Biochemist: The target is an anti-anti-sigma factor from Kineosporiaceae: MRLEALPERRNGVRVLRAHGELDVTAAPAVLPGVPDLVADAAAVVLDLSALSFFDSAGVRLVDQLSRECTRSRAPFRVVAPPRTPSRRVLELVGLDALADDDLPAALRAVGGAVGSGGAGGA

The starting binder is a nanobody, numbered sequentially along its chain: QVQLVESGGGLVQAGGSLRLSCAASGIISSIEFLGWYRQAPGKERELVAGILTESGRAYYADSVKGRFTISRDNAKNTVYLQMNSLKPEDTAVYYCAAIKNLYTRKMYWGQGTQVTVSS

Computed backbone of the complex, before any changes:
Amino acid sequence: MRLEALPERRNGVRVLRAHGELDVTAAPAVLPGVPDLVADAAAVVLDLSALSFFDSAGVRLVDQLSRECTRSRAPFRVVAPPRTPSRRVLELVGLDALADDDLPAALRAVGGAVGSGGAGGA
Amino acid sequence: QVQLVESGGGLVQAGGSLRLSCAASGIISSIEFLGWYRQAPGKERELVAGILTESGRAYYADSVKGRFTISRDNAKNTVYLQMNSLKPEDTAVYYCAAIKNLYTRKMYWGQGTQVTVSS
């Protein structure tokens, strides 16, 4: 499993796309780097749409990102399409309020919190 | 194999409090999530509150946020649900549940304990 930071958006929204399988053997390689991945982001979107496997390690990643974003006062959303493994697990553990169906929905949700694409005037 | 023993249910007036407890035993190494679900008459079973065992992070249904508190004792495989400001709509059978592996989502359930909130 790896997290790919997509090309930086002009409004400071950071999109992290997860690939492969995030499991307990992969988590030690990923979780320590989470603070650096979200540092100075205006908002963060974690895109889980490409994952075929999601378990407690994935929940821990979502939880840690949520905590870091709360600390930095950055909005945080997760892309977890309906009826995917990630969406089902998030629903079971009560984290589905963070989930959006697709990337455009997540980008709209964080864009409302950080303002529109006109932020360059600030 | 996981065994779950619930206690603490009962009848209480609206605005009152109850504390539920659930002890997990058996083959309990690697339980990833412990929580409380409830089923009101004619409704589907729904999550109330849960804890990820690795992090200790608690999660709540929106309908109970601010009123219910889940906690875990130092033994780590016993969870409590403190229910305050109870409302008649909280009336349900409350089930303790364990999930050993969140990927498979296989649930182990207790027998349930009735909570009845009278107006």

Where does it sit?

Structural biologist: All the structures and outcomes here are predictions, with no experiment behind them. The nanobody covers a largely helical site, where the target's hydrophobic Val59, Val89, Leu92, Val93 and Leu95 lie alongside polar Ser56, Arg60, Asp63 and Arg67. All three CDRs and part of the framework take part, with CDR3 reaching the target's loop residues Phe53 and Asp55.

Biochemist: What does Arg105→Gly do in the binder's CDR3?

Structural biologist: Predicted affinity increases, and this variant becomes the baseline. Arginine lies against the target's Arg88, Val89 and Leu92, whereas glycine only grazes Arg88 and Leu92. Relieving the repulsion between the arginines probably outweighs the lost packing.

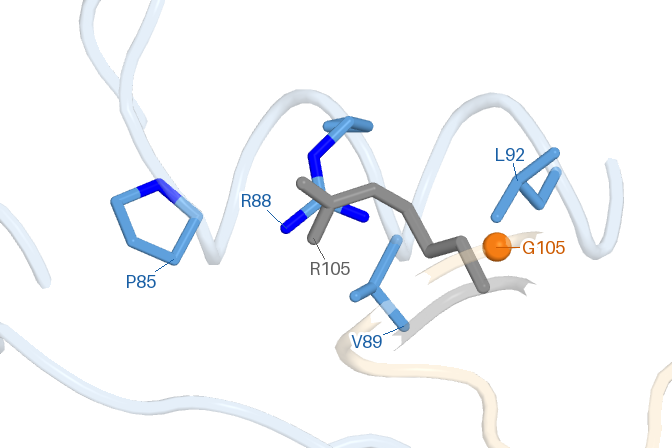
Arg105→Gly near the target's Arg88, Val89 and Leu92, with the old side chain gray, the new residue orange and target residues blue. In every panel, a dashed line is a polar contact in that particular model; the text follows the consensus of the predictions, so the two can differ.

Biochemist: And Phe33→Tyr, in CDR1?

Structural biologist: It ranks lower, so phenylalanine stays. Both rings rest on the target's Val93, leaving the difference unexplained by contacts. The added hydroxyl may be unwelcome beside a hydrophobic surface.

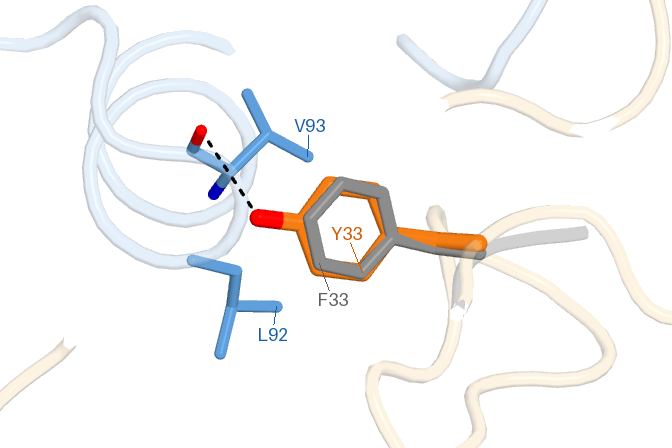
Phe33→Tyr beside the target's Leu92 and Val93.

Biochemist: What about Met107→Ser in CDR3?

Structural biologist: This ranks higher and joins the baseline. Methionine only brushes the target's Leu92, and serine has no lasting contact. Elsewhere, the binder's Leu47 and Tyr59 gain packing against the target's Gly94 and Val59, respectively. The target's Ser56 gains a hydrogen bond from binder Glu54 but loses packing with binder Glu32. The benefit may therefore be indirect.

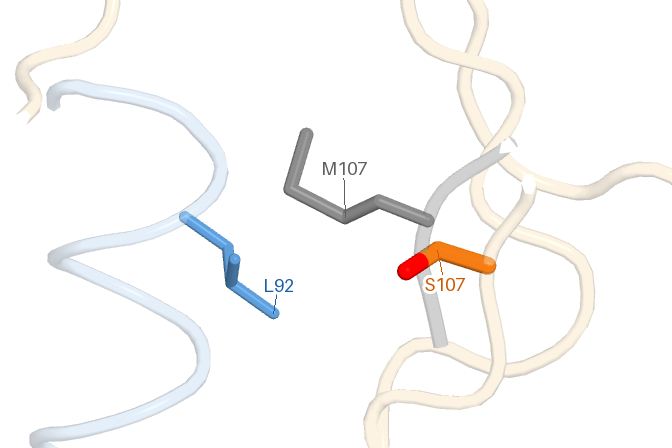
Met107→Ser with the target's Leu92.

Biochemist: Suppose Phe33→Asp comes together with Leu52→Tyr in CDR2.

Structural biologist: Predicted affinity decreases sharply, and neither is kept. In the baseline, Phe33 meets the target's Val93, and Leu52 its Ser56 and Arg60. The variant cannot be placed reliably on the target, and this pair alone cannot show which mutation is responsible.

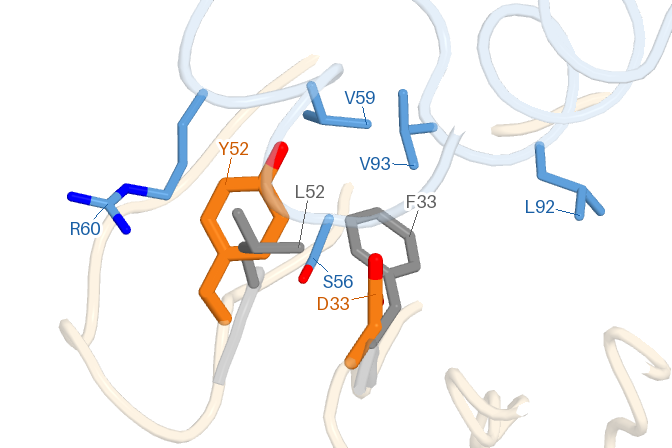
Phe33→Asp and Leu52→Tyr laid onto the baseline pose, with the target's Ser56, Arg60 and Val93.

Biochemist: How does Phe33→Ser fare alone?

Structural biologist: It ranks far below the baseline, with no dependable binding geometry. A small polar side chain presumably cannot cover the target's Val93 as the phenyl ring does.

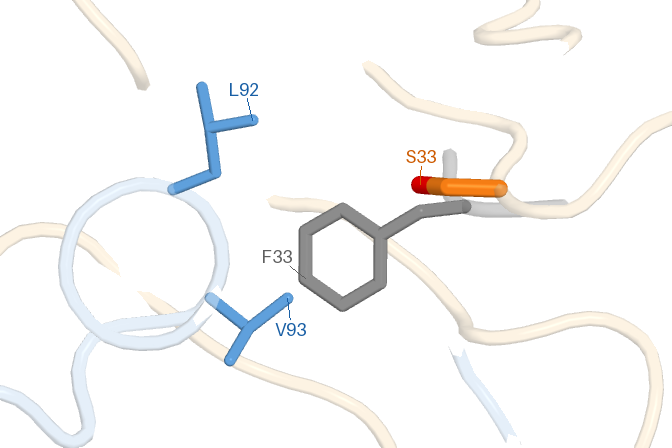
Phe33→Ser near the target's Leu92 and Val93.

Biochemist: What if Phe33→Tyr is paired with Leu102→Ile in CDR3?

Structural biologist: There is a large decrease in predicted affinity. Baseline Phe33 contacts the target's Val93, while Leu102 nestles among its Ser56, Val89, Leu92 and Val93; the variant's placement is uncertain. Tyr33 alone costs less, which suggests isoleucine adds harm, although that comparison involves an earlier baseline.

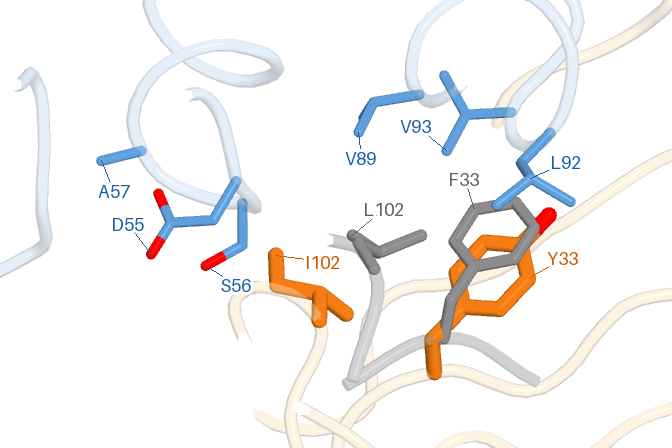
Phe33→Tyr and Leu102→Ile superimposed on the baseline pose, with the target's Ser56, Val89, Leu92 and Val93.

Biochemist: And Leu52→Tyr by itself?

Structural biologist: The variant ranks much lower, so this mutation is damaging even without Asp33. Leucine fits against the target's Ser56 and Arg60, but no convincing arrangement emerges with tyrosine. Its larger, rigid ring may not fit that space.

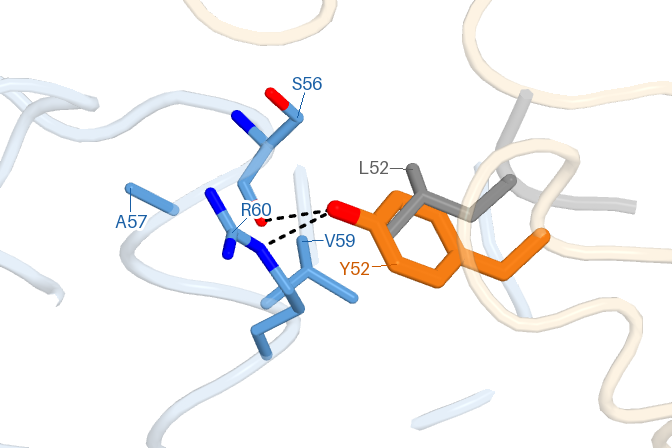
Leu52→Tyr with the target's Ser56, Val59 and Arg60.

Biochemist: What happens with Tyr59→Val in the binder's CDR2?

Structural biologist: Predicted affinity decreases, and the baseline stands. Tyrosine lies against the target's Val59, Asp63 and Leu95 and hydrogen-bonds to Asp63. The new valine merely skims the target's Val93, and binder Leu52 loses its packing with target Ser56. Valine seems too short to span this patch, and its side chain cannot hydrogen-bond.

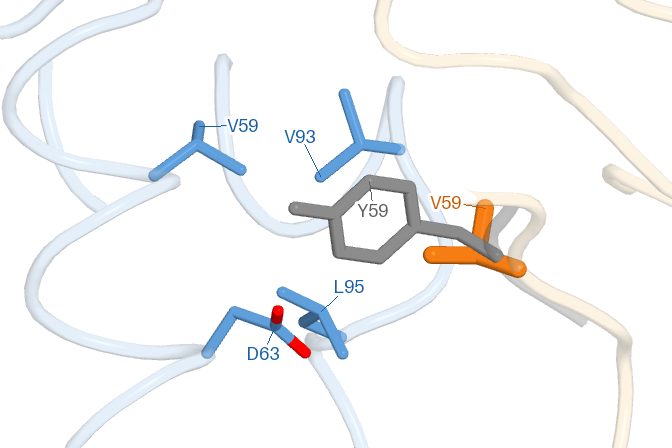
Binder Tyr59→Val among the target's Val59, Asp63, Val93 and Leu95.

Biochemist: How about Tyr59→Trp with Tyr103→Ser in CDR3?

Structural biologist: Together they increase predicted affinity, and both enter the baseline. Tryptophan retains packing with the target's Val59, Asp63 and Leu95, adds Val93, and hydrogen-bonds to Val93's backbone instead of to Asp63.

Tyr103 contacts the target's Phe53 and Pro85, hydrogen-bonds to the backbone of its Ser52, and uses its own backbone to bond with target Arg88. Serine simply sits against Phe53 and Asp55. Meanwhile, target Ser56 regains packing with binder Glu32 but loses Leu52's packing and Glu54's hydrogen bond. Tryptophan's broader coverage could explain the gain, but neither mutation is isolated.

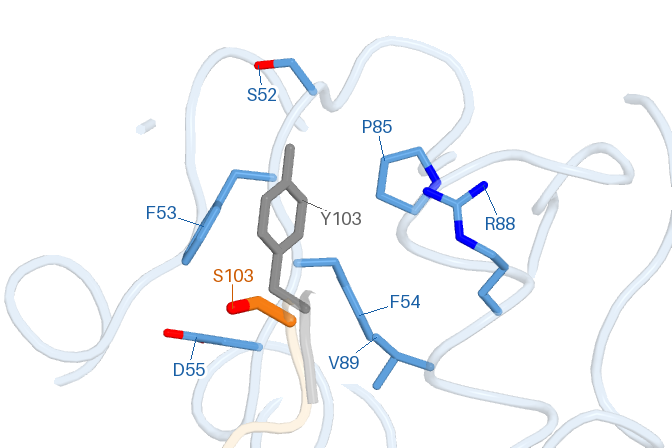
Tyr103→Ser with the target's Ser52, Phe53, Asp55, Pro85 and Arg88.

Biochemist: What does Leu52→Phe do?

Structural biologist: Predicted affinity decreases steeply. Baseline Leu52 now rests on the target's Val59 and Arg60, while the variant has no trustworthy pose. Phenylalanine lacks tyrosine's hydroxyl, so the ring's bulk or shape is a likelier problem than polarity.

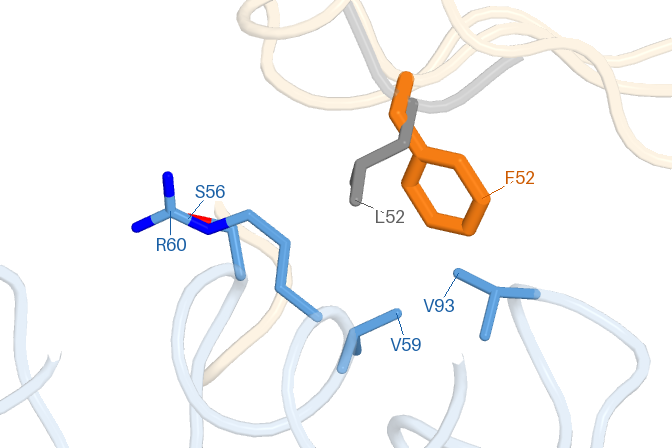
Leu52→Phe beside the target's Ser56, Val59, Arg60 and Val93.

Biochemist: And Leu102→Phe?

Structural biologist: That ranks far lower. Leucine's fit among the target's Ser56, Val89, Leu92 and Val93 gives way to a complex too uncertain to interpret. Both side chains are hydrophobic, so this spot probably selects for size and shape too.

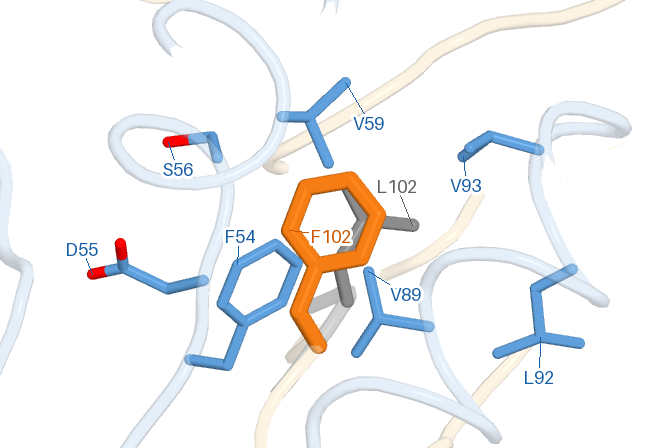
Leu102→Phe amid the target's Ser56, Val89, Leu92 and Val93.

Biochemist: What comes of Gly105→Thr?

Structural biologist: It ranks lower, so glycine remains. Threonine makes fuller contact with the target's Leu92, but binder Leu102 loses its packing against both Leu92 and Val93. A side chain here may gain its own contact at the expense of more valuable ones.

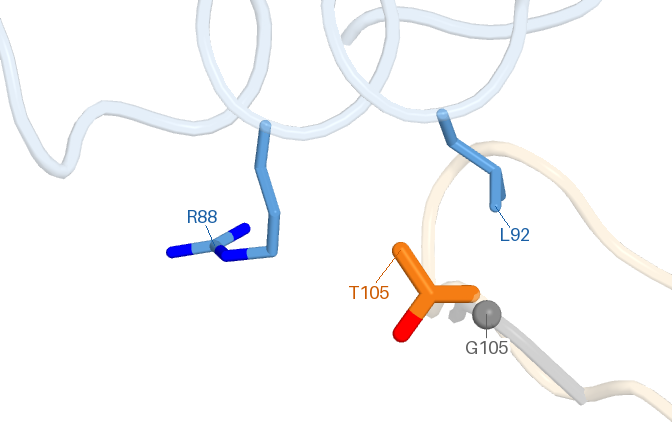
Gly105→Thr next to the target's Arg88 and Leu92.

Biochemist: How does Ser103→Gly compare?

Structural biologist: Predicted affinity decreases greatly. Serine's packing with the target's Phe53 and Asp55 disappears, while the backbones of Gly103 and Leu102 hydrogen-bond to target Arg88. Binder Glu32 comes near the similarly charged target Asp55, and binder Leu52 loses its packing with target Val59. Glycine's flexibility may permit a rearrangement that costs more than the new bonds repay.

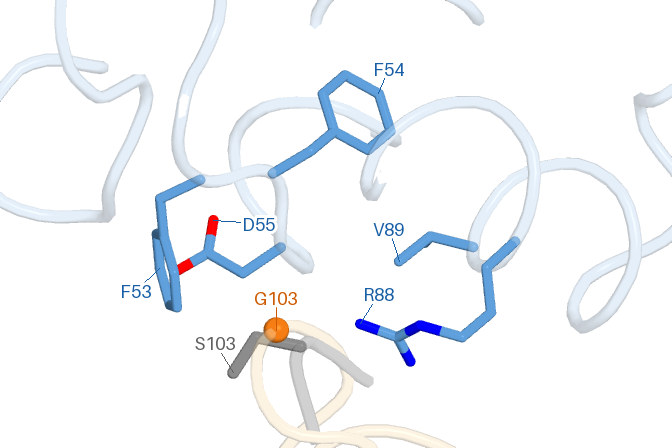
Ser103→Gly with the target's Phe53, Asp55 and Arg88.

Biochemist: What about Leu52→Ile?

Structural biologist: This variant ranks far beneath the baseline. Leucine contacts the target's Val59 and Arg60, whereas its isomer yields no reliable placement. Size alone cannot explain that; branching closer to the backbone probably spoils the fit.

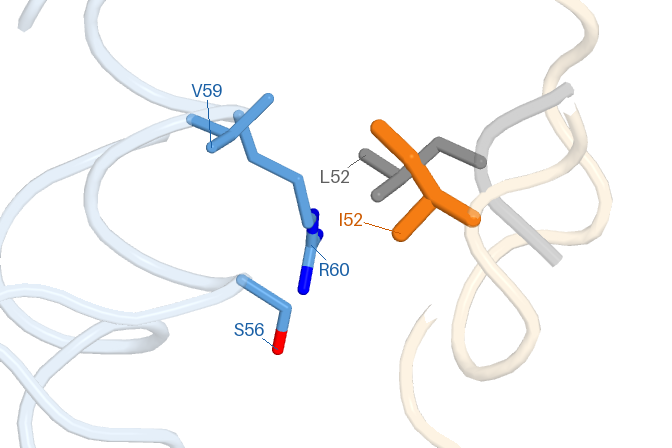
Leu52→Ile near the target's Ser56, Val59 and Arg60.

Biochemist: And Phe33→Asn?

Structural biologist: A large decrease in predicted affinity follows, and the nanobody's position is unresolved. Like serine, the polar amide appears a poor substitute for a nonpolar ring against the target's Val93.

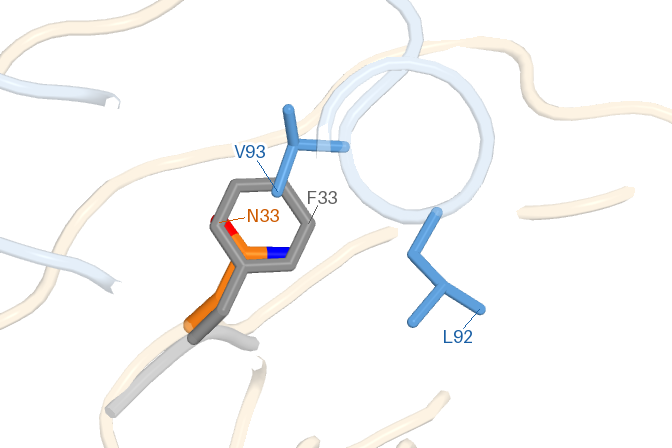
Phe33→Asn alongside the target's Leu92 and Val93.

Biochemist: Which design ranks highest overall?

Structural biologist: The one carrying Tyr59→Trp, Tyr103→Ser, Arg105→Gly and Met107→Ser. It ranks far higher than the start, and its interface is predicted with moderate confidence.

Its sequence is: QVQLVESGGGLVQAGGSLRLSCAASGIISSIEFLGWYRQAPGKERELVAGILTESGRAWYADSVKGRFTISRDNAKNTVYLQMNSLKPEDTAVYYCAAIKNLSTGKSYWGQGTQVTVSS

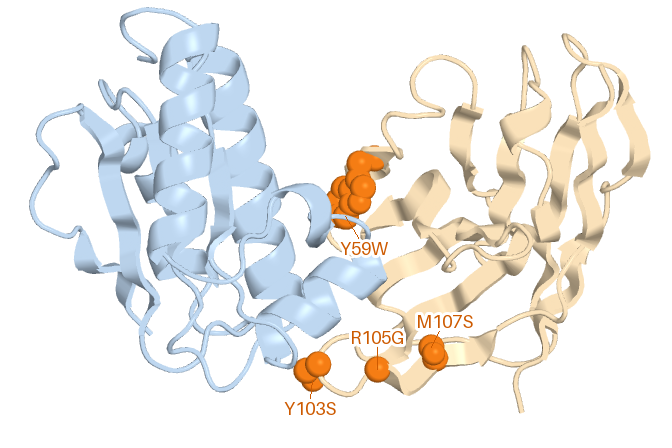
The whole final complex, with the target pale blue, the binder pale orange and side chains that differ from the start as orange spheres.

Biochemist: So what does this target want from a binder?

Structural biologist: The predictions favor closely fitted hydrophobic side chains over its helices: Phe33 against the target's Val93, Leu52 against its Val59 and Arg60, and Leu102 among its Ser56, Val89, Leu92 and Val93. They also favor a large aromatic that can donate a hydrogen bond at binder position 59, with tryptophan ranking best when accompanied by Ser103.

Around that core, the binder's Glu54 and Arg57 form salt bridges with the target's Arg60 and Asp63, framework Tyr37 hydrogen-bonds to the backbone of target Leu92, and framework Leu47 covers target Val93 and Gly94, though no variant tests those binder positions.

At the binder's edge, glycine at 105 and serine at 107 are preferred. The predictions argue against a positive charge beside the target's Arg88 and, in the binder, against polar replacements at 33, rings or isoleucine at 52, valine at 59, phenylalanine at 102, glycine at 103 and threonine at 105.